Biochemist: The target is a Roadblock/LC7 domain protein from Rhodobacterales: MSLSERLDELRHVVPSCTLASFGDISTGLALRTSASDLYKQEYLDEVLRQASANFELSDLMSDDNDLVILAMPDEIRIFVRSLADNPDVVCCICDEASDVSLATRSARNILSDLAGAM

The starting minibinder is: DIRKQVLSFLSRYLEQNGGSLDKNELILFEFYKNPEERKEAARVLLEFYEENGVMPDKLREYFEKIIAA

The two are predicted to dock like this:
């Protein structure tokens, strides 16, 4: 199953998930995105920058913290990074009623599989 | 009310995760357009993390800086 297919699967099984993106947190580059709508590149860039900033903050808590959940007025952003020595990140955007645990497990599985394949 | 919104989310999150906070997780609230809402969310998160025993000194300093701004 390709990365694009895995991101599509995540977006469809996680309730109210509108975007699932895989990228490189060190460059801020979104490499694959599954979305229910067309998003401007400016928006995708902002999501990646936000993930980078929040993981810099997360490093104050622990080096092995792979999850940041960002609650916003009408949505939840879920950022999961690889704990392997690579810059891989999965970003999910869902509404507040979403299943955060399912999104997190799905993202962790994608990242783990990619790290094992390399 | 920002405080109620933040506490409601945190309560739902804890229920989904078995009633405890995992050290591998960071939960934030972002209100970029309203500084006073940002400060209030930071106060609630500071209290939440202190009550749950998961507050490294540098993370505390981060929240306190937001509150003092």
């Amino acid at each position: 199953m390709s990365l694009s297919e895995r991101l599509d699967e995540l977006r469809h099984v996680v309730p109210s998930c509108t975007l699932a993106s895989f990228g490189d947190i060190s460059t801020g580059l979104a490499l694959r995105t599954s979305a229910s709508d067309l998003y401007k590149q400016e928006y995708l860039d902002e999501v990646l920058r936000q993930a980078s900033a929040n993981f810099e903050l997360s490093d104050l808590m622990s080096d092995d913290n792979d999850l940041v959940i960002l609650a916003m007025p009408d949505e939840i952003r879920i950022f999961v990074r690889s704990l392997a020595d690579n810059p891989d990140v999965v970003c999910c955007i869902c509404d507040e009623a979403s299943d955060v645990s399912l999104a997190t497990r799905s993202a962790r599985n994608i990242l783990s599989d990619l790290a094992g394949a390399m | 009310d920002i405080r109620k919104q933040v506490l409601s989310f945190l309560s739902r999150y804890l229920e989904q995760n078995g009633g405890s906070l995992d050290k591998n997780e960071l939960i934030l609230f972002e209100f970029y357009k309203n500084p006073e809402e940002r400060k209030e969310a930071a106060r609630v998160l500071l209290e939440f993390y202190e009550e749950n025993g998961v507050m490294p000194d540098k993370l505390r300093e981060y929240f306190e800086k937001i509150i003092a701004a």

Structural biologist: Every structure and outcome here comes from prediction rather than measurement.

Biochemist: Does F31→G reduce the binder's affinity for the target?

Structural biologist: No, predicted affinity rises sharply. The loop phenylalanine rests against target P73, whereas glycine only grazes target M72 and P73. Binder Y32 now meets P73, although binder L26 leaves target V68. Removing the ring may let the loop settle better. This mutant becomes the current lead.

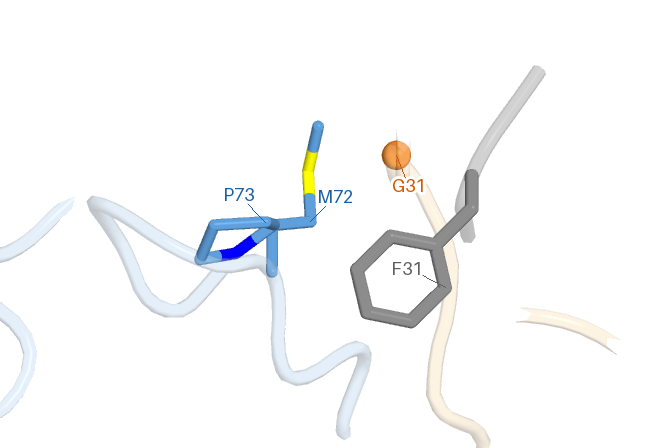
F31→G beside target M72 and P73, with the old side chain gray, the new one orange and target residues blue. The close-ups each come from a single predicted structure, whose polar contacts are dashed; some don't hold up in repeat predictions, and the text doesn't count them.

Biochemist: Is E25→D + G31→L likely to hurt the interaction?

Structural biologist: Yes, it is predicted to hurt badly, and no reliable complex emerges. Aspartate shortens the side chain touching target L67, and leucine restores bulk near target P73. Either could be responsible.

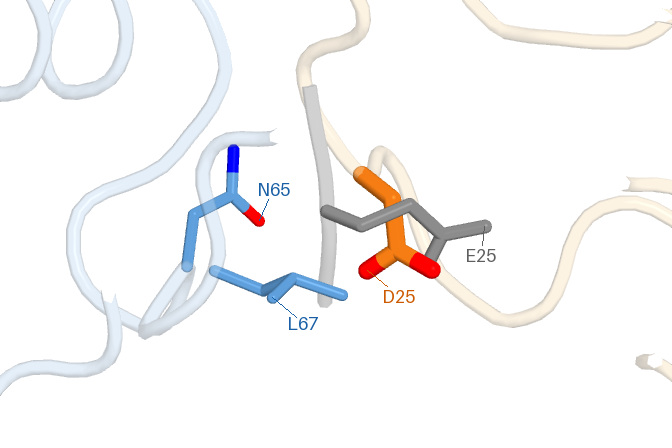
E25→D beside target N65 and L67.

Biochemist: Is F9→E + Y49→L + L59→A worth it?

Structural biologist: Probably not; binding is predicted to fall steeply, with no clear docking arrangement. In the current lead's helices, F9 covers target I69, A71 and I76, Y49 brushes target M61, and L59 meets target L57 and M61. Added charge and smaller side chains probably suit these nonpolar surfaces poorly.

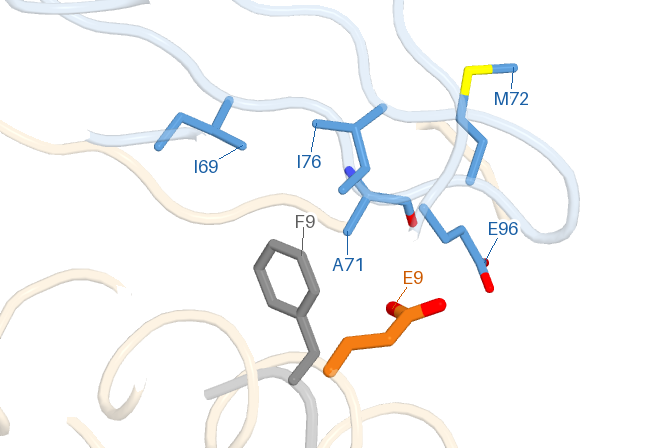
F9→E beside target I69, A71, M72, I76 and E96.

Biochemist: Would Q16→I make the binder better?

Structural biologist: Probably not; the prediction is much worse. This first-helix glutamine skims target V100 and S101, while isoleucine sits against target S98. Binder F9 also trades target I69 for A97. The site may prefer a polar side chain able to hydrogen-bond.

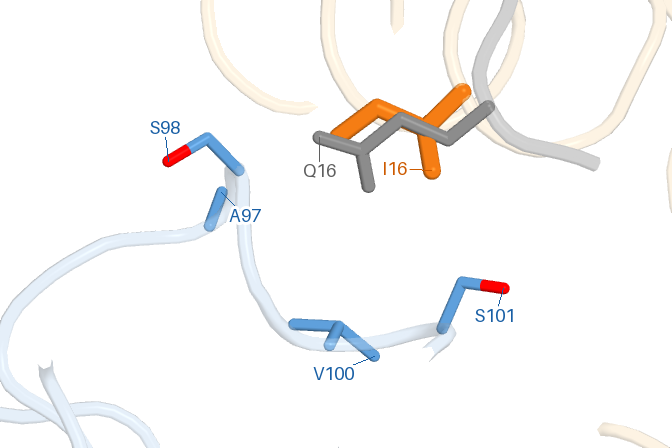
Q16→I beside target A97, S98, V100 and S101.

Biochemist: Does E25→K undermine what the current lead does well?

Structural biologist: Yes, it greatly undermines predicted binding. Both loop side chains touch target L67, so the contacts don't explain it. The reversed charge may be unfavorable here.

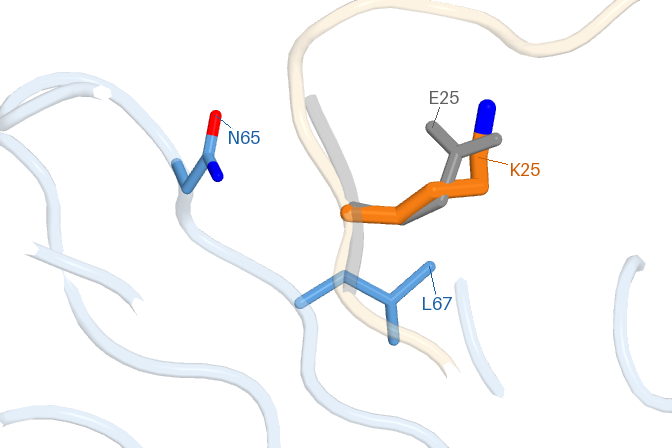
E25→K beside target N65 and L67.

Biochemist: Does L26→I + L59→P + Y62→F reduce affinity?

Structural biologist: Yes, predicted affinity drops sharply, and the binder's placement becomes uncertain. The current lead's L26 pairs its strand backbone with target L67 and I69 while touching target L57, S58 and M61. Binder L59 and Y62 share that patch. Isoleucine branches differently, proline can break helices and phenylalanine lacks tyrosine's hydroxyl, but their effects aren't separable.

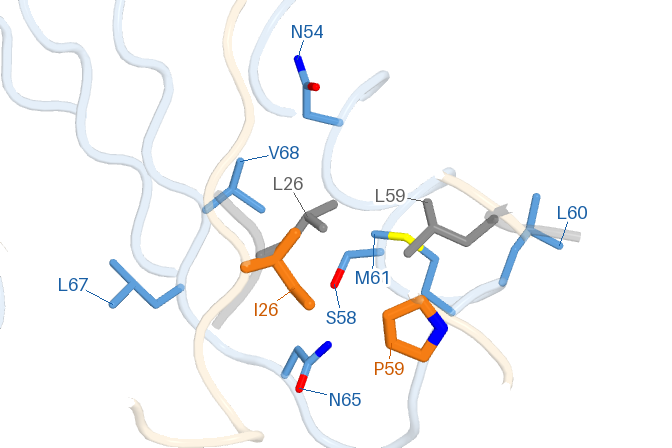
L26→I + L59→P near target N54, S58, L60, M61 and L67.

Biochemist: Is E25→Q + E30→R + Y32→N likely to hurt?

Structural biologist: Yes, a large loss is predicted. Binder Q25 still touches target L67, and R30 keeps the contact with target L70 and the backbone bond to A71. Binder N32, however, scarcely reaches target P73. Losing the ring against proline could matter, as could the more positive charge.

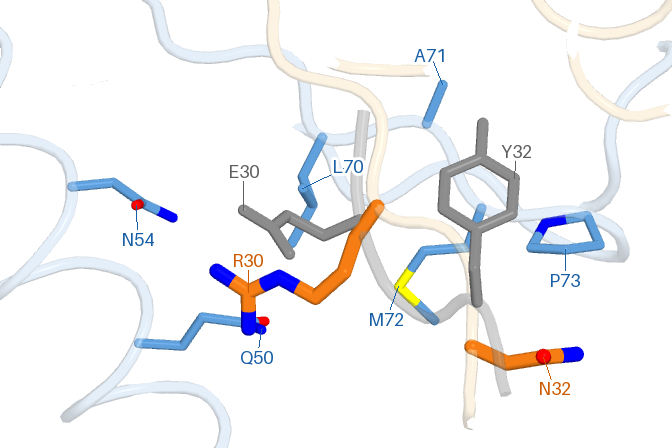
E30→R + Y32→N near target Q50, L70, A71 and P73.

Biochemist: What about L26→Y, is that worthwhile?

Structural biologist: Probably not; predicted binding falls heavily, leaving no trustworthy pose. Leucine fits against L57, S58 and M61 on the target's helix, where tyrosine may be too large or too polar.

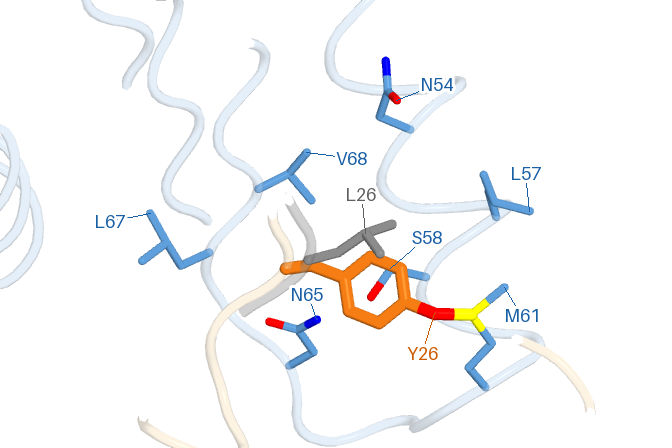
L26→Y among target N54, L57, S58, M61 and V68.

Biochemist: Would F29→Q improve the binder?

Structural biologist: Probably not; it looks far worse in the prediction. The strand phenylalanine covers target A71, which glutamine hardly reaches. Binder L26 and L59 lose target L57, and binder P56 loses target M61. New hydrogen bonds, from binder Q5 to target P73's backbone and binder E30 to target Q50, apparently don't compensate.

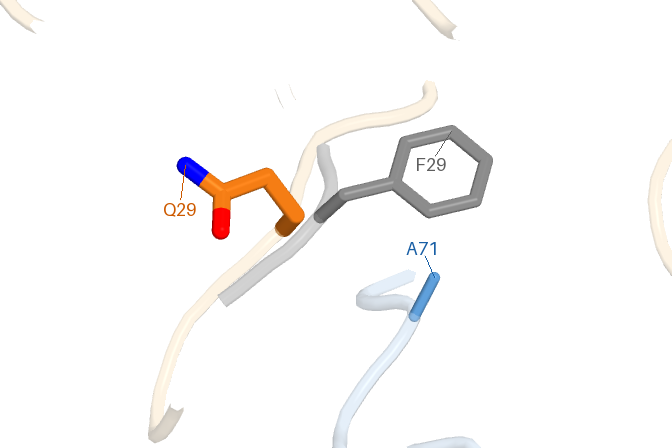
F29→Q beside target A71.

Biochemist: Does R12→M + N24→W + M55→L undermine the current lead?

Structural biologist: No, it builds on it, with better predicted binding. Binder R12 only brushes target E96, while methionine settles against target A97. In the binder's loop, N24's backbone bonds to target D66 and L67 give way to tryptophan lying across target M61, S62 and N65. Neither residue at binder position 55 makes a lasting contact.

Binder F9 gains target A97, and Q16 hydrogen-bonds to the target backbone at A97 and S101. Binder L26 and P56 lose target M61, and L26 loses its bond to target L67. Broader nonpolar packing may outweigh those losses, though no single substitution can be credited. All three carry forward.

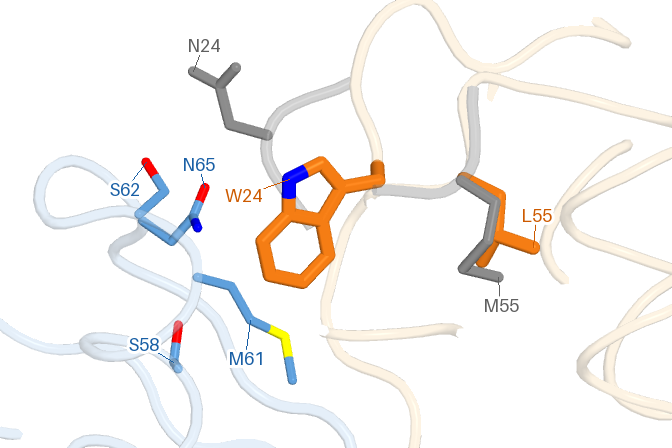
N24→W + M55→L with target S58, M61, S62 and N65, the old binder overlaid on the new pose.

Biochemist: Does L26→Q lower affinity?

Structural biologist: Yes, predicted affinity plunges, and no convincing complex forms. Leucine nestles against target L57, S58 and V68, where burying a polar amide is probably costly.

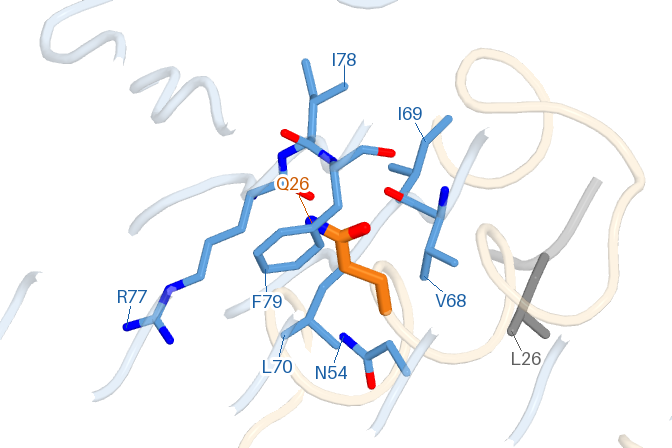
L26→Q overlaid on the earlier pose, near target N54, V68, I69 and L70.

Biochemist: Is F29→Y likely to hurt the interaction?

Structural biologist: Yes, it is expected to hurt greatly. Tyrosine keeps target A71 and adds P73, while binder W24, Y49 and L59 gain contacts with target N65, M61 and L57, respectively. But binder F9 loses target I76, and Q16 loses bonds to the target backbone at A97 and V100. Accommodating the hydroxyl may displace the binder's first helix.

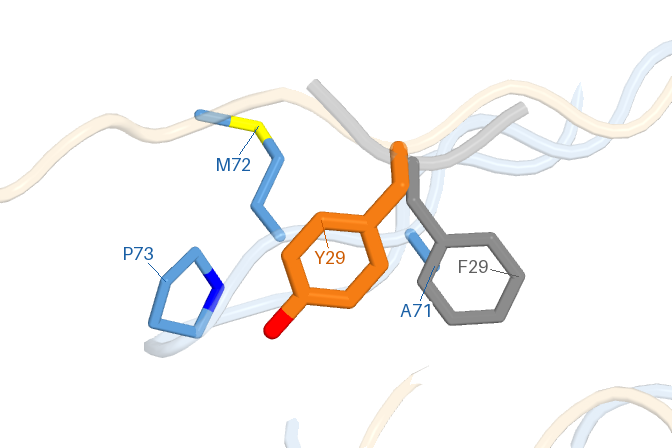
F29→Y beside target A71, M72 and P73.

Biochemist: Is N34→D + F63→L worth making?

Structural biologist: Probably, yes. A gain in binding is predicted, although neither position, in a loop and the third helix, steadily touches the target. Binder W24 gains target S58 and P56 regains target M61, while L28 loses target L57 and K23 approaches the like-charged target R108. Any benefit seems indirect. This mutant becomes the current lead.

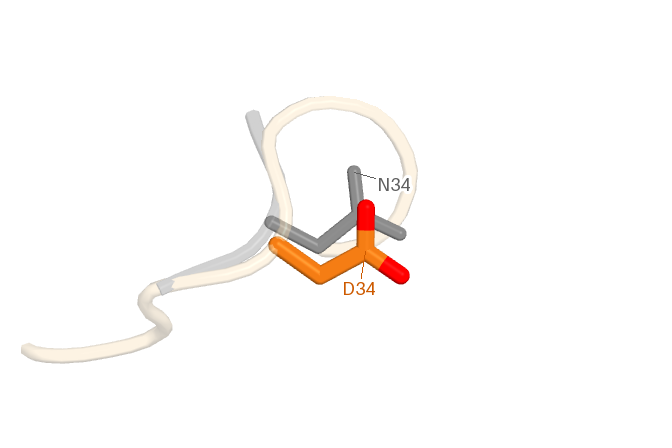
N34→D, with no target residue close enough to draw.

Biochemist: Would L28→F make the binder better?

Structural biologist: Probably not; it is predicted to be far worse, with no dependable placement. Binder L28 touches target L70 and pairs its backbone with target I69 and A71. A bulky ring may disrupt that strand pairing.

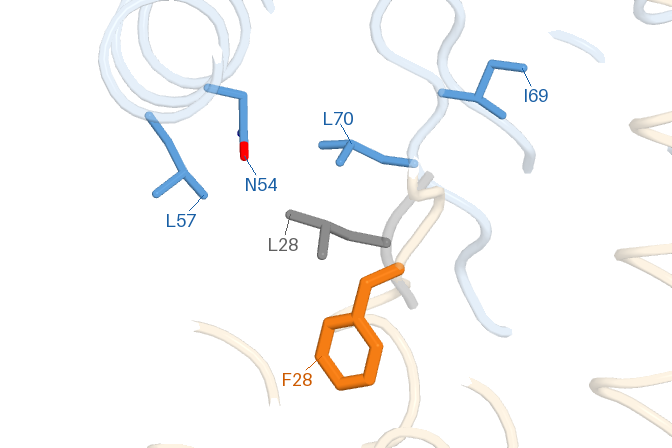
L28→F overlaid on the earlier pose, near target N54, L57, I69 and L70.

Biochemist: Does L26→E + Y32→W + P56→V undermine the current lead?

Structural biologist: Yes, predicted binding suffers severely, and the docking is unresolved. Glutamate brings charge to the site against target L57 and V68, tryptophan enlarges the ring on target P73, and valine replaces the proline on target M61. Harm from glutamate would fit the other L26 mutants, but it isn't isolated here.

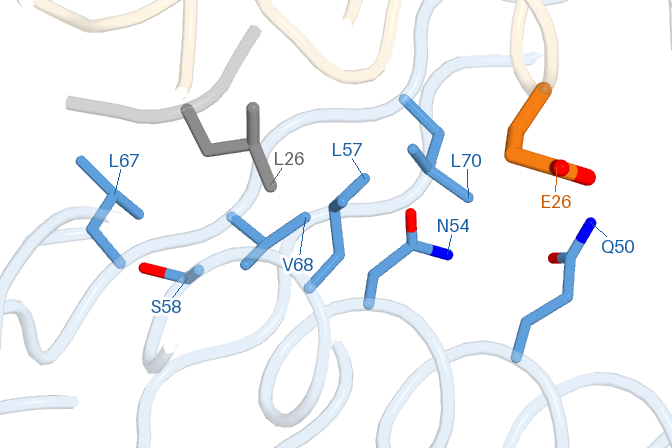
L26→E overlaid on the earlier pose, near target N54, L57, S58 and V68.

Biochemist: Does N52→Q reduce affinity?

Structural biologist: No, predicted affinity increases. Neither amide at this second-helix position holds a target contact. Binder L26 recovers its backbone bond to target L67, though the contacts don't show why. This substitution joins the current lead.

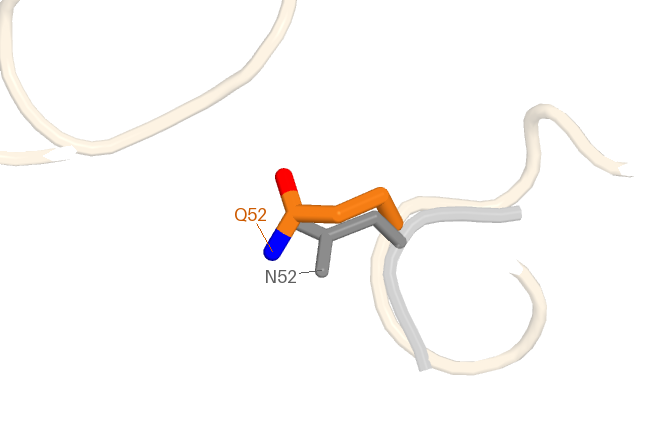
N52→Q, with no target residue near enough to show.

Biochemist: Is W24→S + K58→F likely to hurt?

Structural biologist: Yes, predicted binding is much weaker. Serine restores backbone bonds to target D66 and L67 but gives up tryptophan's coverage of target S58, M61, S62 and N65. In the binder's third helix, phenylalanine keeps lysine's contact with target M61 and adds L60. Binder L26 trades target N54 for M61, and Q16 loses its bond to target S98. Losing the broad ring is a plausible but unproven cause.

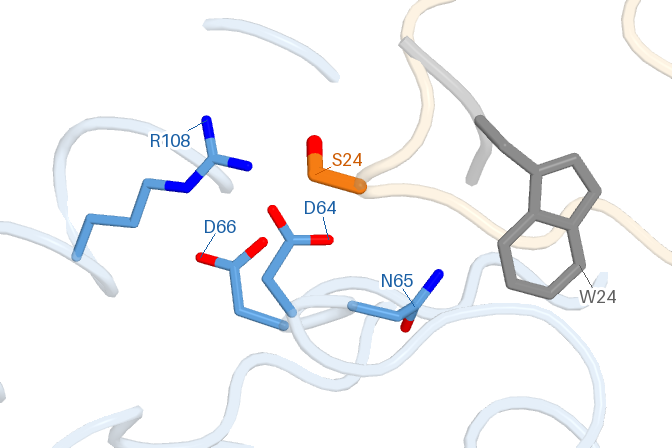
W24→S with target D64, N65, D66 and R108, the old binder overlaid on the new pose.

Biochemist: Which design is best overall?

Structural biologist: The one carrying R12→M + N24→W + F31→G + N34→D + N52→Q + M55→L + F63→L, predicted to bind far better than the start: DIRKQVLSFLSMYLEQNGGSLDKWELILFEGYKDPEERKEAARVLLEFYEEQGVLPDKLREYLEKIIAA

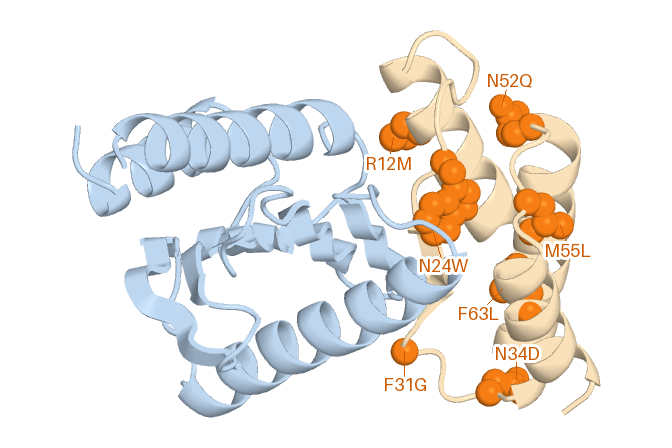
The final complex, with the target pale blue, the binder pale orange and side chains that differ from the start as orange spheres.

Biochemist: What does this target want from a binder?

Structural biologist: The predictions favor a binder strand whose L26, L28 and E30 pair with the target backbone at L67, I69 and A71. Keep leucine at binder positions 26 and 28, and phenylalanine at 29. Around that strand, the favored design puts aromatic F9 and Y13 on target I69, M12 on target A97, W24 across target M61 and S62, and Y32 on target P73, with glycine at binder position 31. Binder P56, L59 and Y62 cover the target's nonpolar L57 and M61 patch, while polar Q16 bonds to the target backbone around A97 to S101.

The predictions argue against bulky or polar replacements for binder L26, an aromatic ring at 28, added polarity at 29, isoleucine at 16 and lysine at 25. They also favor some substitutions outside the interface, as N52→Q shows.